Biochemist: The target is a bacterial FlgD Ig-like domain-containing protein: MKRYAWAVLGLGLRAAGAAVSGAWGQTPPPVVELKQNYPNPFNPATTIPFALSGELFANGHRPRVTLKIYNVLAQLVVVPILQGTGEPLDNLELTCSSPSGCAYSAYWDGNVPRTGEQAASGVYLYQLTVDGRRYTKKMIVMK

The starting binder is an antibody Fv: VH: QVQLQESGPGLVKPSETLSLTCTVSGGSISSSNYTWTWIRQSPGKGLEWIGHIYHSGKTNYNPSLKSRLTISIDTSKTQFSLKLSSVTAADTAIYYCVRVAQNLHLDIWGQGTMVTVSS VL: DIQMTQSPSSLSASVGDRVTITCQASQDISDFLNWYQQKPGKAPKLLIYDADKLQTGVPSRFSGSGSGTDFTFTISSLQPEDIATYFCQHGLGLLSAFGGGTKVEIK

Folding the sequences together gives this model.
Amino acid sequence: MKRYAWAVLGLGLRAAGAAVSGAWGQTPPPVVELKQNYPNPFNPATTIPFALSGELFANGHRPRVTLKIYNVLAQLVVVPILQGTGEPLDNLELTCSSPSGCAYSAYWDGNVPRTGEQAASGVYLYQLTVDGRRYTKKMIVMK
Amino acid sequence: QVQLQESGPGLVKPSETLSLTCTVSGGSISSSNYTWTWIRQSPGKGLEWIGHIYHSGKTNYNPSLKSRLTISIDTSKTQFSLKLSSVTAADTAIYYCVRVAQNLHLDIWGQGTMVTVSS
Amino acid sequence: DIQMTQSPSSLSASVGDRVTITCQASQDISDFLNWYQQKPGKAPKLLIYDADKLQTGVPSRFSGSGSGTDFTFTISSLQPEDIATYFCQHGLGLLSAFGGGTKVEIK
Repeated sequence: MKRYAWAVLGLGLRAAGAAVSGAWGQTPPPVVELKQNYPNPFNPATTIPFALSGELFANGHRPRVTLKIYNVLAQLVVVPILQGTGEPLDNLELTCSSPSGCAYSAYWDGNVPRTGEQAASGVYLYQLTVDGRRYTKKMIVMK
Repeated sequence: QVQLQESGPGLVKPSETLSLTCTVSGGSISSSNYTWTWIRQSPGKGLEWIGHIYHSGKTNYNPSLKSRLTISIDTSKTQFSLKLSSVTAADTAIYYCVRVAQNLHLDIWGQGTMVTVSS
Repeated sequence: DIQMTQSPSSLSASVGDRVTITCQASQDISDFLNWYQQKPGKAPKLLIYDADKLQTGVPSRFSGSGSGTDFTFTISSLQPEDIATYFCQHGLGLLSAFGGGTKVEIK
């Protein structure tokens, strides 16, 4: 279920995706929405959805997107692929023809390229970077 | 305007190889923004994803067909192809080639080509 | 693998009627659920993407709702040109799957 809110007036307000008890939010959808991975917890694979609003593509701009997964020691574990193209999300240009924006999905099969083994059980962080701006969430591998 | 057109024999004998080509016109097949896909439709199974190929040549196949299936891409001819070996009557279907966008939309479909497997 | 269960398999309705079609996914697919219309002899055409978003050029009488495992497609006022088979499809993961389809006819 998606919730929309309008921005309250004024320069410097940011979109918030949370509804407050007893009232619908007025903040518009965020320009970049990094969603919770699914499934979570997962074994062995997970999908990481994210959405980009149409304004990121204004004037023919193609945002550059990176997604990195880290362990709790802040060590890079993997750069997952963009589902549907198979391209690593490593400074990848995305396109969108919809004025309202587009949804995308990254895929991680749970393999750690450096070791050639499946990721161990534990907490991992995933960080989306869109045109230099960073968004972070955590996920749980449970073997 | 990008267009996809399937071509190949409409009749294939049992145990032989079904071979289809999709010709892409009005655009490039070498873009990393798209995935080139085969989907078939039969009365018994409805729409069934067969497999796809990335511009890099890497493929993913439906596990039920994987042992008999080859998908390849020829960027110089702006074509991608399907070979399905050892066909039976169960492989009788309309075969579509389909372009898939970065947002997973199946955004351009070919007209479809009927393939009948019969003696 | 994620299976899609679509119901009903067919329905008949009068012009102007509200038509509702459902899909259930065998596991949570968030909002990664699309709806396609296929007229006889033609390739499927995308109507609704990401559960509830209307594709450009699609009439507003078409809508979608749901998330997770349960999804609904609605035609608010059935028109004669809406005679078609409708399919749900998920795009989550490396494997795509389609619902079995719903054939919509006019009484």

Where do they meet?

Structural biologist: Around the target's loop from Ile81 to Glu87, along with Leu94, Thr95, the strand from Cys102 to Tyr107, and a flank including Tyr38 and Pro49. All structures and binding changes here are computed, not measured. Antibody residues carry H: or L: for heavy or light chain, and target residues have no prefix. Numbering runs sequentially along each chain, and the template is the best design so far.

Biochemist: L:Asp28, in CDR-L1, rests against Tyr38. Is binding predicted to improve with L:D28G?

Structural biologist: No, it is about the same, so the template stays. Glycine only grazes Tyr38, while hydrogen bonds appear from L:Gln27 to Tyr38 and from L:Tyr49 to Ser100. The aspartate seems dispensable, perhaps because other contacts compensate.

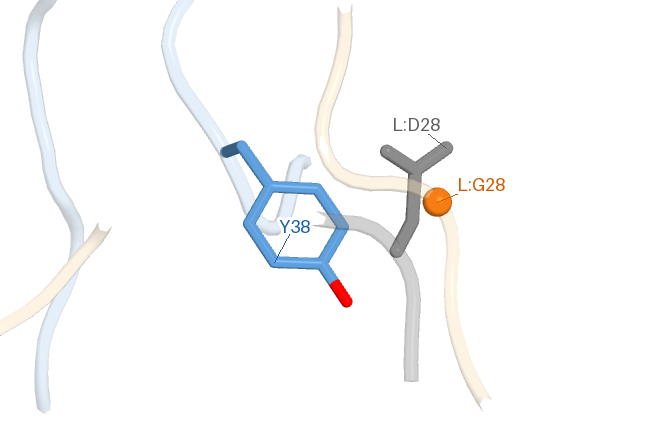
L:D28G beside Tyr38, with the old side chain gray, the new residue orange and target residues blue. Dashes in these pictures mark polar contacts in a single prediction; a bond that most other predictions lack is treated as absent in the text.

Biochemist: What is the expected net effect of L:D28W, at that same contact with Tyr38?

Structural biologist: A net loss in predicted binding. The antibody cannot be placed reliably, so its contacts are unknown. Since glycine is tolerated, the likelier problem is fitting tryptophan's bulk.

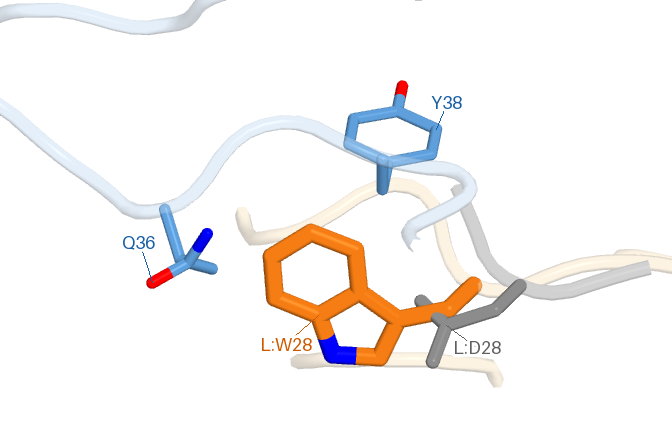
L:D28W with target Gln36 and Tyr38.

Biochemist: H:Ser32 in CDR-H1 lies against Glu87, and the backbone of L:Gly91 in CDR-L3 hydrogen-bonds to Gln83. Is H:S32G + L:G91A predicted to bind worse than the template?

Structural biologist: No, it is predicted to bind better and becomes the template. H:Gly32 makes a backbone hydrogen bond to Thr85, and L:Ala91 keeps the bond to Gln83. H:Leu104 gains packing with Gly84 and L:Phe32 with Tyr38, though the salt bridge from L:Asp31 to Lys35 goes. Glycine's flexibility may let its loop settle closer, but either replacement could be responsible.

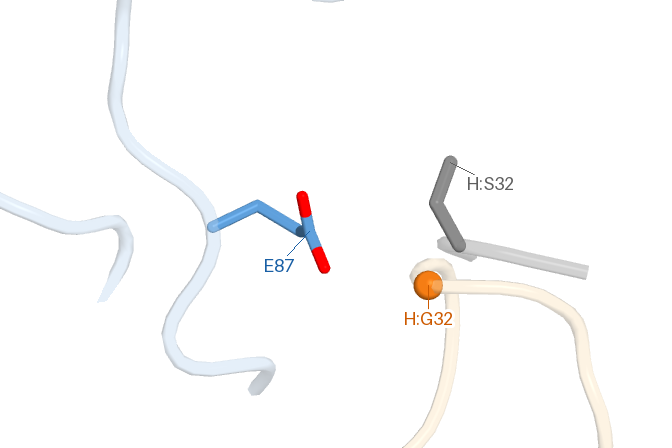
H:S32G with target Glu87.

Biochemist: Now H:Gly32 bonds to Thr85, and L:Ser30 in CDR-L1 touches Tyr38. Does modelled binding improve with H:G32N + L:S30E?

Structural biologist: No, it is predicted to be far worse, and no dependable pose emerges. Asparagine might crowd the approach to Thr85, or glutamate's length and charge might suit Tyr38 poorly; their effects cannot be separated.

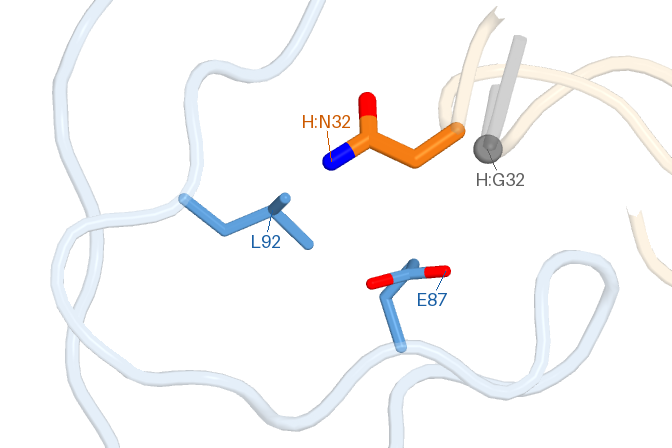
H:G32N with target Glu87 and Leu92.

Biochemist: H:Ala101, in CDR-H3, only brushes Gly84. What is the computed net effect of H:A101D?

Structural biologist: A gain in predicted binding, making this the template. The aspartate has no stable target contact, but neighbouring H:Asn103 now packs against Cys102 and hydrogen-bonds to the Ala103 backbone. The benefit may be indirect, through the shape of CDR-H3.

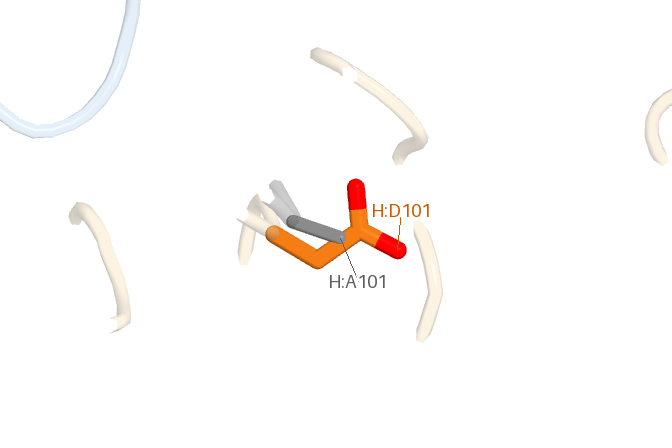
H:A101D, with no target residue close enough to draw.

Biochemist: H:N103E replaces that asparagine at Cys102 and Ala103. Is it expected to bind worse than the template?

Structural biologist: Yes, predicted binding falls. Glutamate keeps both contacts and adds packing against Tyr104, but hydrogen bonds from the L:Asp28 backbone to Tyr38 and from L:Thr56 to Ser98 disappear. Accommodating a longer, charged side chain may cost contacts elsewhere.

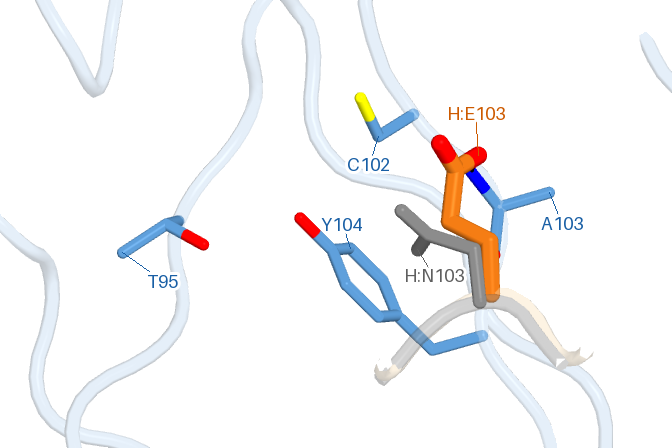
H:N103E with target Thr95, Cys102, Ala103 and Tyr104.

Biochemist: H:Gln102 in CDR-H3 nestles among Leu82, Thr85, Leu94 and Tyr104, hydrogen-bonding to Thr95 and the backbones of Glu93 and Thr95. Does H:Q102F bind better in the prediction?

Structural biologist: No, it is modelled as far worse, with no trustworthy pose. Phenylalanine might seem suited to those leucines, but its rigid ring cannot make the amide's hydrogen bonds and probably fits badly.

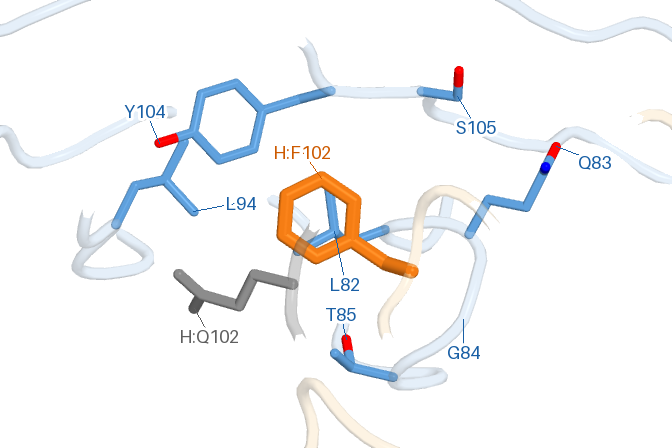
H:Q102F laid onto the template's pose, among target residues including Leu82, Thr85, Leu94 and Tyr104.

Biochemist: H:Thr35 in CDR-H1 hydrogen-bonds to the Gly84 backbone. What net change is predicted for H:T35S?

Structural biologist: A gain, and this design becomes the template. Serine keeps the bond, while H:Tyr54 gains packing against Ile81 and a hydrogen bond to the Gln83 backbone. L:Thr56 loses its bond to Ser98. Dropping the methyl while keeping the hydroxyl may let the target loop sit more snugly.

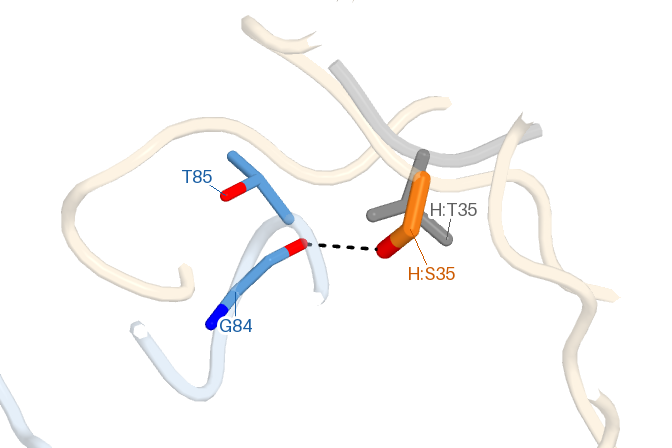
H:T35S with target Gly84 and Thr85.

Biochemist: H:Q102H puts histidine where glutamine bonds to Glu93 and Thr95. Is the modelled binding worse than the template's?

Structural biologist: Yes, far worse, and the predicted placement is uncertain. Histidine can hydrogen-bond, so polarity alone seems insufficient. Together with phenylalanine, it suggests that this spot needs glutamine's reach and amide geometry.

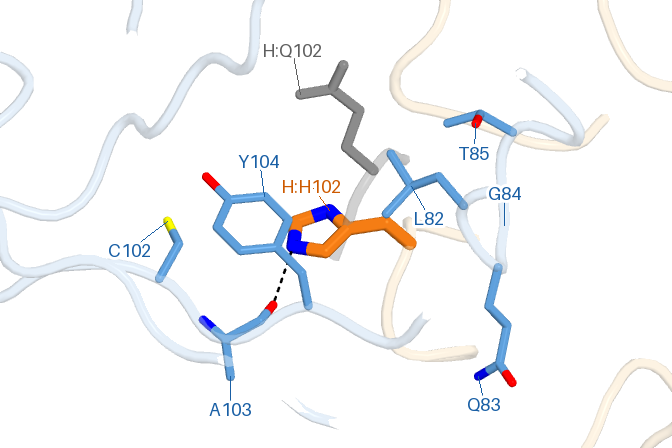
H:Q102H among target residues including Leu82, Thr85 and Tyr104.

Biochemist: H:Tyr34 in CDR-H1 makes only glancing contact with Gly84 and Thr85. Is H:Y34I expected to bind better?

Structural biologist: No, predicted binding is far worse, with no reliable arrangement of the complex. Those slight contacts don't explain the loss. The ring may support the antibody's own loops in a way branched isoleucine cannot.

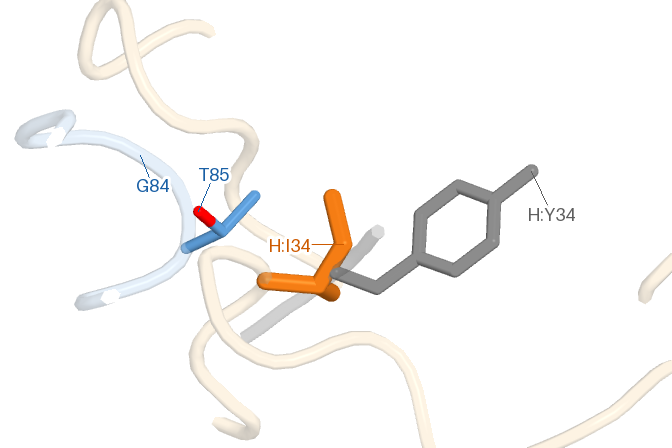
H:Y34I laid onto the template's pose, with target Gly84 and Thr85.

Biochemist: H:Val100 in CDR-H3 skims Gly84, and L:Leu94 in CDR-L3 leans on Tyr107. What is the net effect of H:V100T + L:L94S?

Structural biologist: A large loss in computed binding, and the pose is too uncertain to read. Both replacements make hydrophobic side chains polar, which could weaken packing within the antibody or against Tyr107. Neither can be singled out.

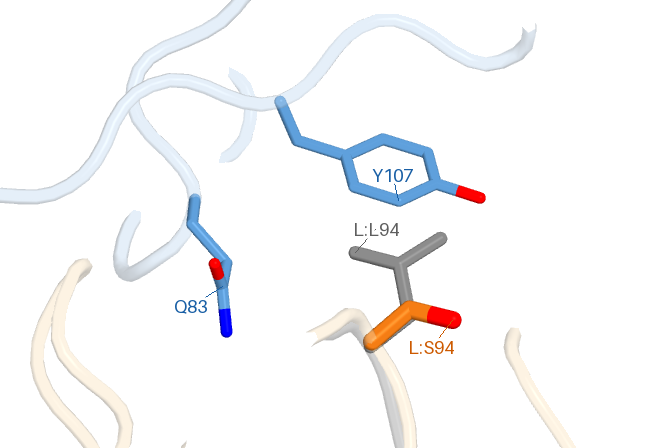
L:L94S laid onto the template's pose, with target Gln83 and Tyr107.

Biochemist: H:Tyr54 in CDR-H2 covers Ile81, Thr85 and Gly86 and bonds to the Gln83 backbone; H:Leu104 in CDR-H3 meets Gln83 and Gly84. Is H:Y54H + H:L104F a poorer binder than the template?

Structural biologist: Yes, far poorer by prediction, and no convincing pose results. Histidine lacks tyrosine's far-reaching hydroxyl, and phenylalanine may crowd the same target loop. Either or both could matter.

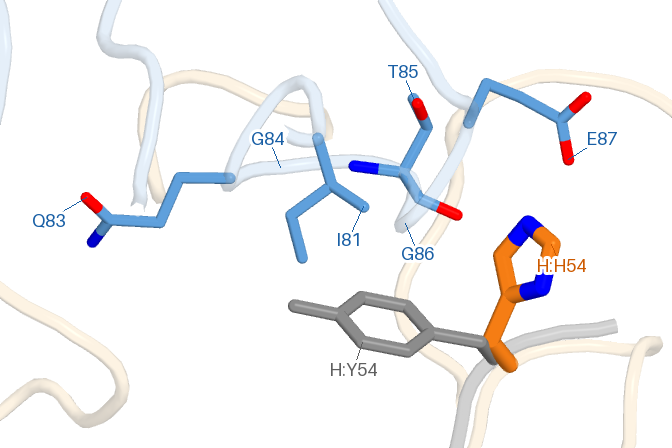
H:Y54H laid onto the template's pose, with target Ile81 and Gln83 through Glu87.

Biochemist: Returning to L:Leu94 against Tyr107, does L:L94I improve predicted binding?

Structural biologist: No, it comes out about the same, and the template keeps leucine. Isoleucine also packs against Tyr107, suggesting that either hydrophobic shape serves.

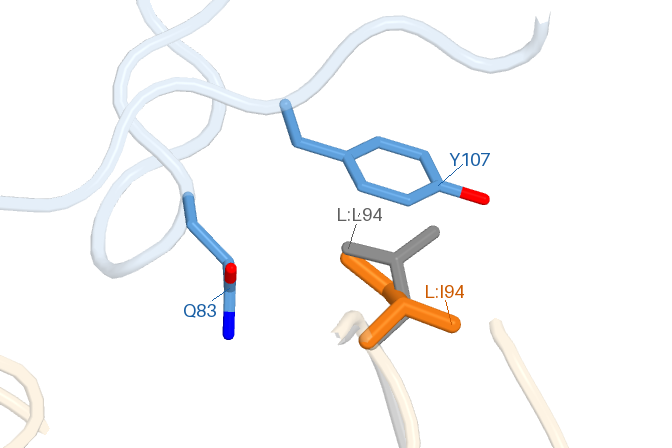
L:L94I with target Gln83 and Tyr107.

Biochemist: H:Tyr54 contacts Ile81, Gln83, Thr85 and Gly86, while framework residue L:Tyr49 now has no consistent target contact. What net effect does H:Y54T + L:Y49S have?

Structural biologist: A large loss in predicted binding, with a shifted pose. H:Thr54 retains only Thr85, and L:Ser49 scarcely reaches Ser98. H:His52 gains a bond to the Gly84 backbone, L:Phe32 meets Ala103 and L:Lys53 meets Ser100. However, packing is lost between H:His55 and Glu87, H:Gln102 and Thr85, and H:Leu104 and Gly84. The hold on the target loop probably loosens, though both replacements may contribute.

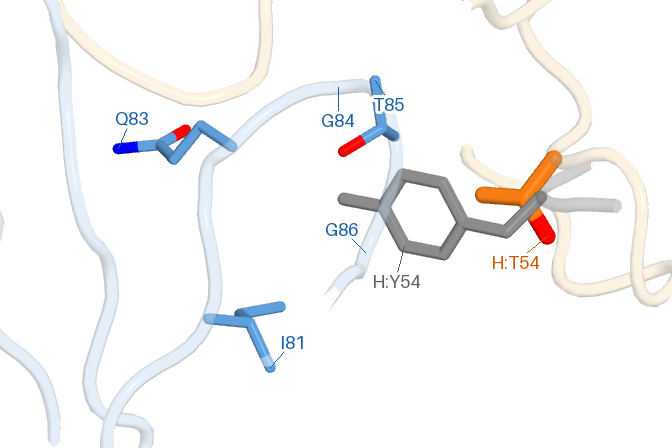
H:Y54T with target Ile81 and Gln83 through Gly86.

Biochemist: Which design is best overall?

Structural biologist: The one carrying H:S32G + H:T35S + H:A101D + L:G91A. It has a confidently modelled interface and is predicted to bind far better than the start: VH: QVQLQESGPGLVKPSETLSLTCTVSGGSISSGNYSWTWIRQSPGKGLEWIGHIYHSGKTNYNPSLKSRLTISIDTSKTQFSLKLSSVTAADTAIYYCVRVDQNLHLDIWGQGTMVTVSS VL: DIQMTQSPSSLSASVGDRVTITCQASQDISDFLNWYQQKPGKAPKLLIYDADKLQTGVPSRFSGSGSGTDFTFTISSLQPEDIATYFCQHALGLLSAFGGGTKVEIK

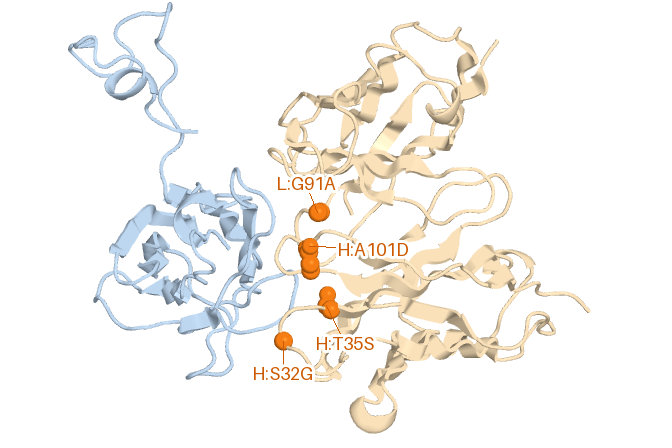
The whole final complex, with the target pale blue, the binder pale orange and side chains that differ from the start as orange spheres.

Biochemist: What does this target want from a binder?

Structural biologist: The predictions favor a close fit around the loop from Ile81 to Glu87, with hydrogen bonds that often involve backbone. Small residues suit that approach: H:Ser35 offers a hydroxyl to Gly84, while H:Gly32 and L:Ala91, favored as a pair, bond to Thr85 and Gln83. H:Tyr54, H:His55, H:Leu104 and L:Gly93 complete the grip.

Beside the loop, they favor neutral amides: H:Gln102 reaching Glu93 and Thr95, and H:Asn103 against Cys102 and Ala103, apparently helped by H:Asp101. On the light chain, L:Ser30 meets Tyr38, L:Phe32 meets Pro49, and either leucine or isoleucine at L:94 covers Tyr107.

They disfavor rings at H:102, glutamate at H:103, tryptophan at L:28 and isoleucine in place of H:Tyr34, despite its slight target contact. Keeping H:Tyr54, H:Val100 and H:Leu104 also looks prudent, though that evidence comes only from paired replacements.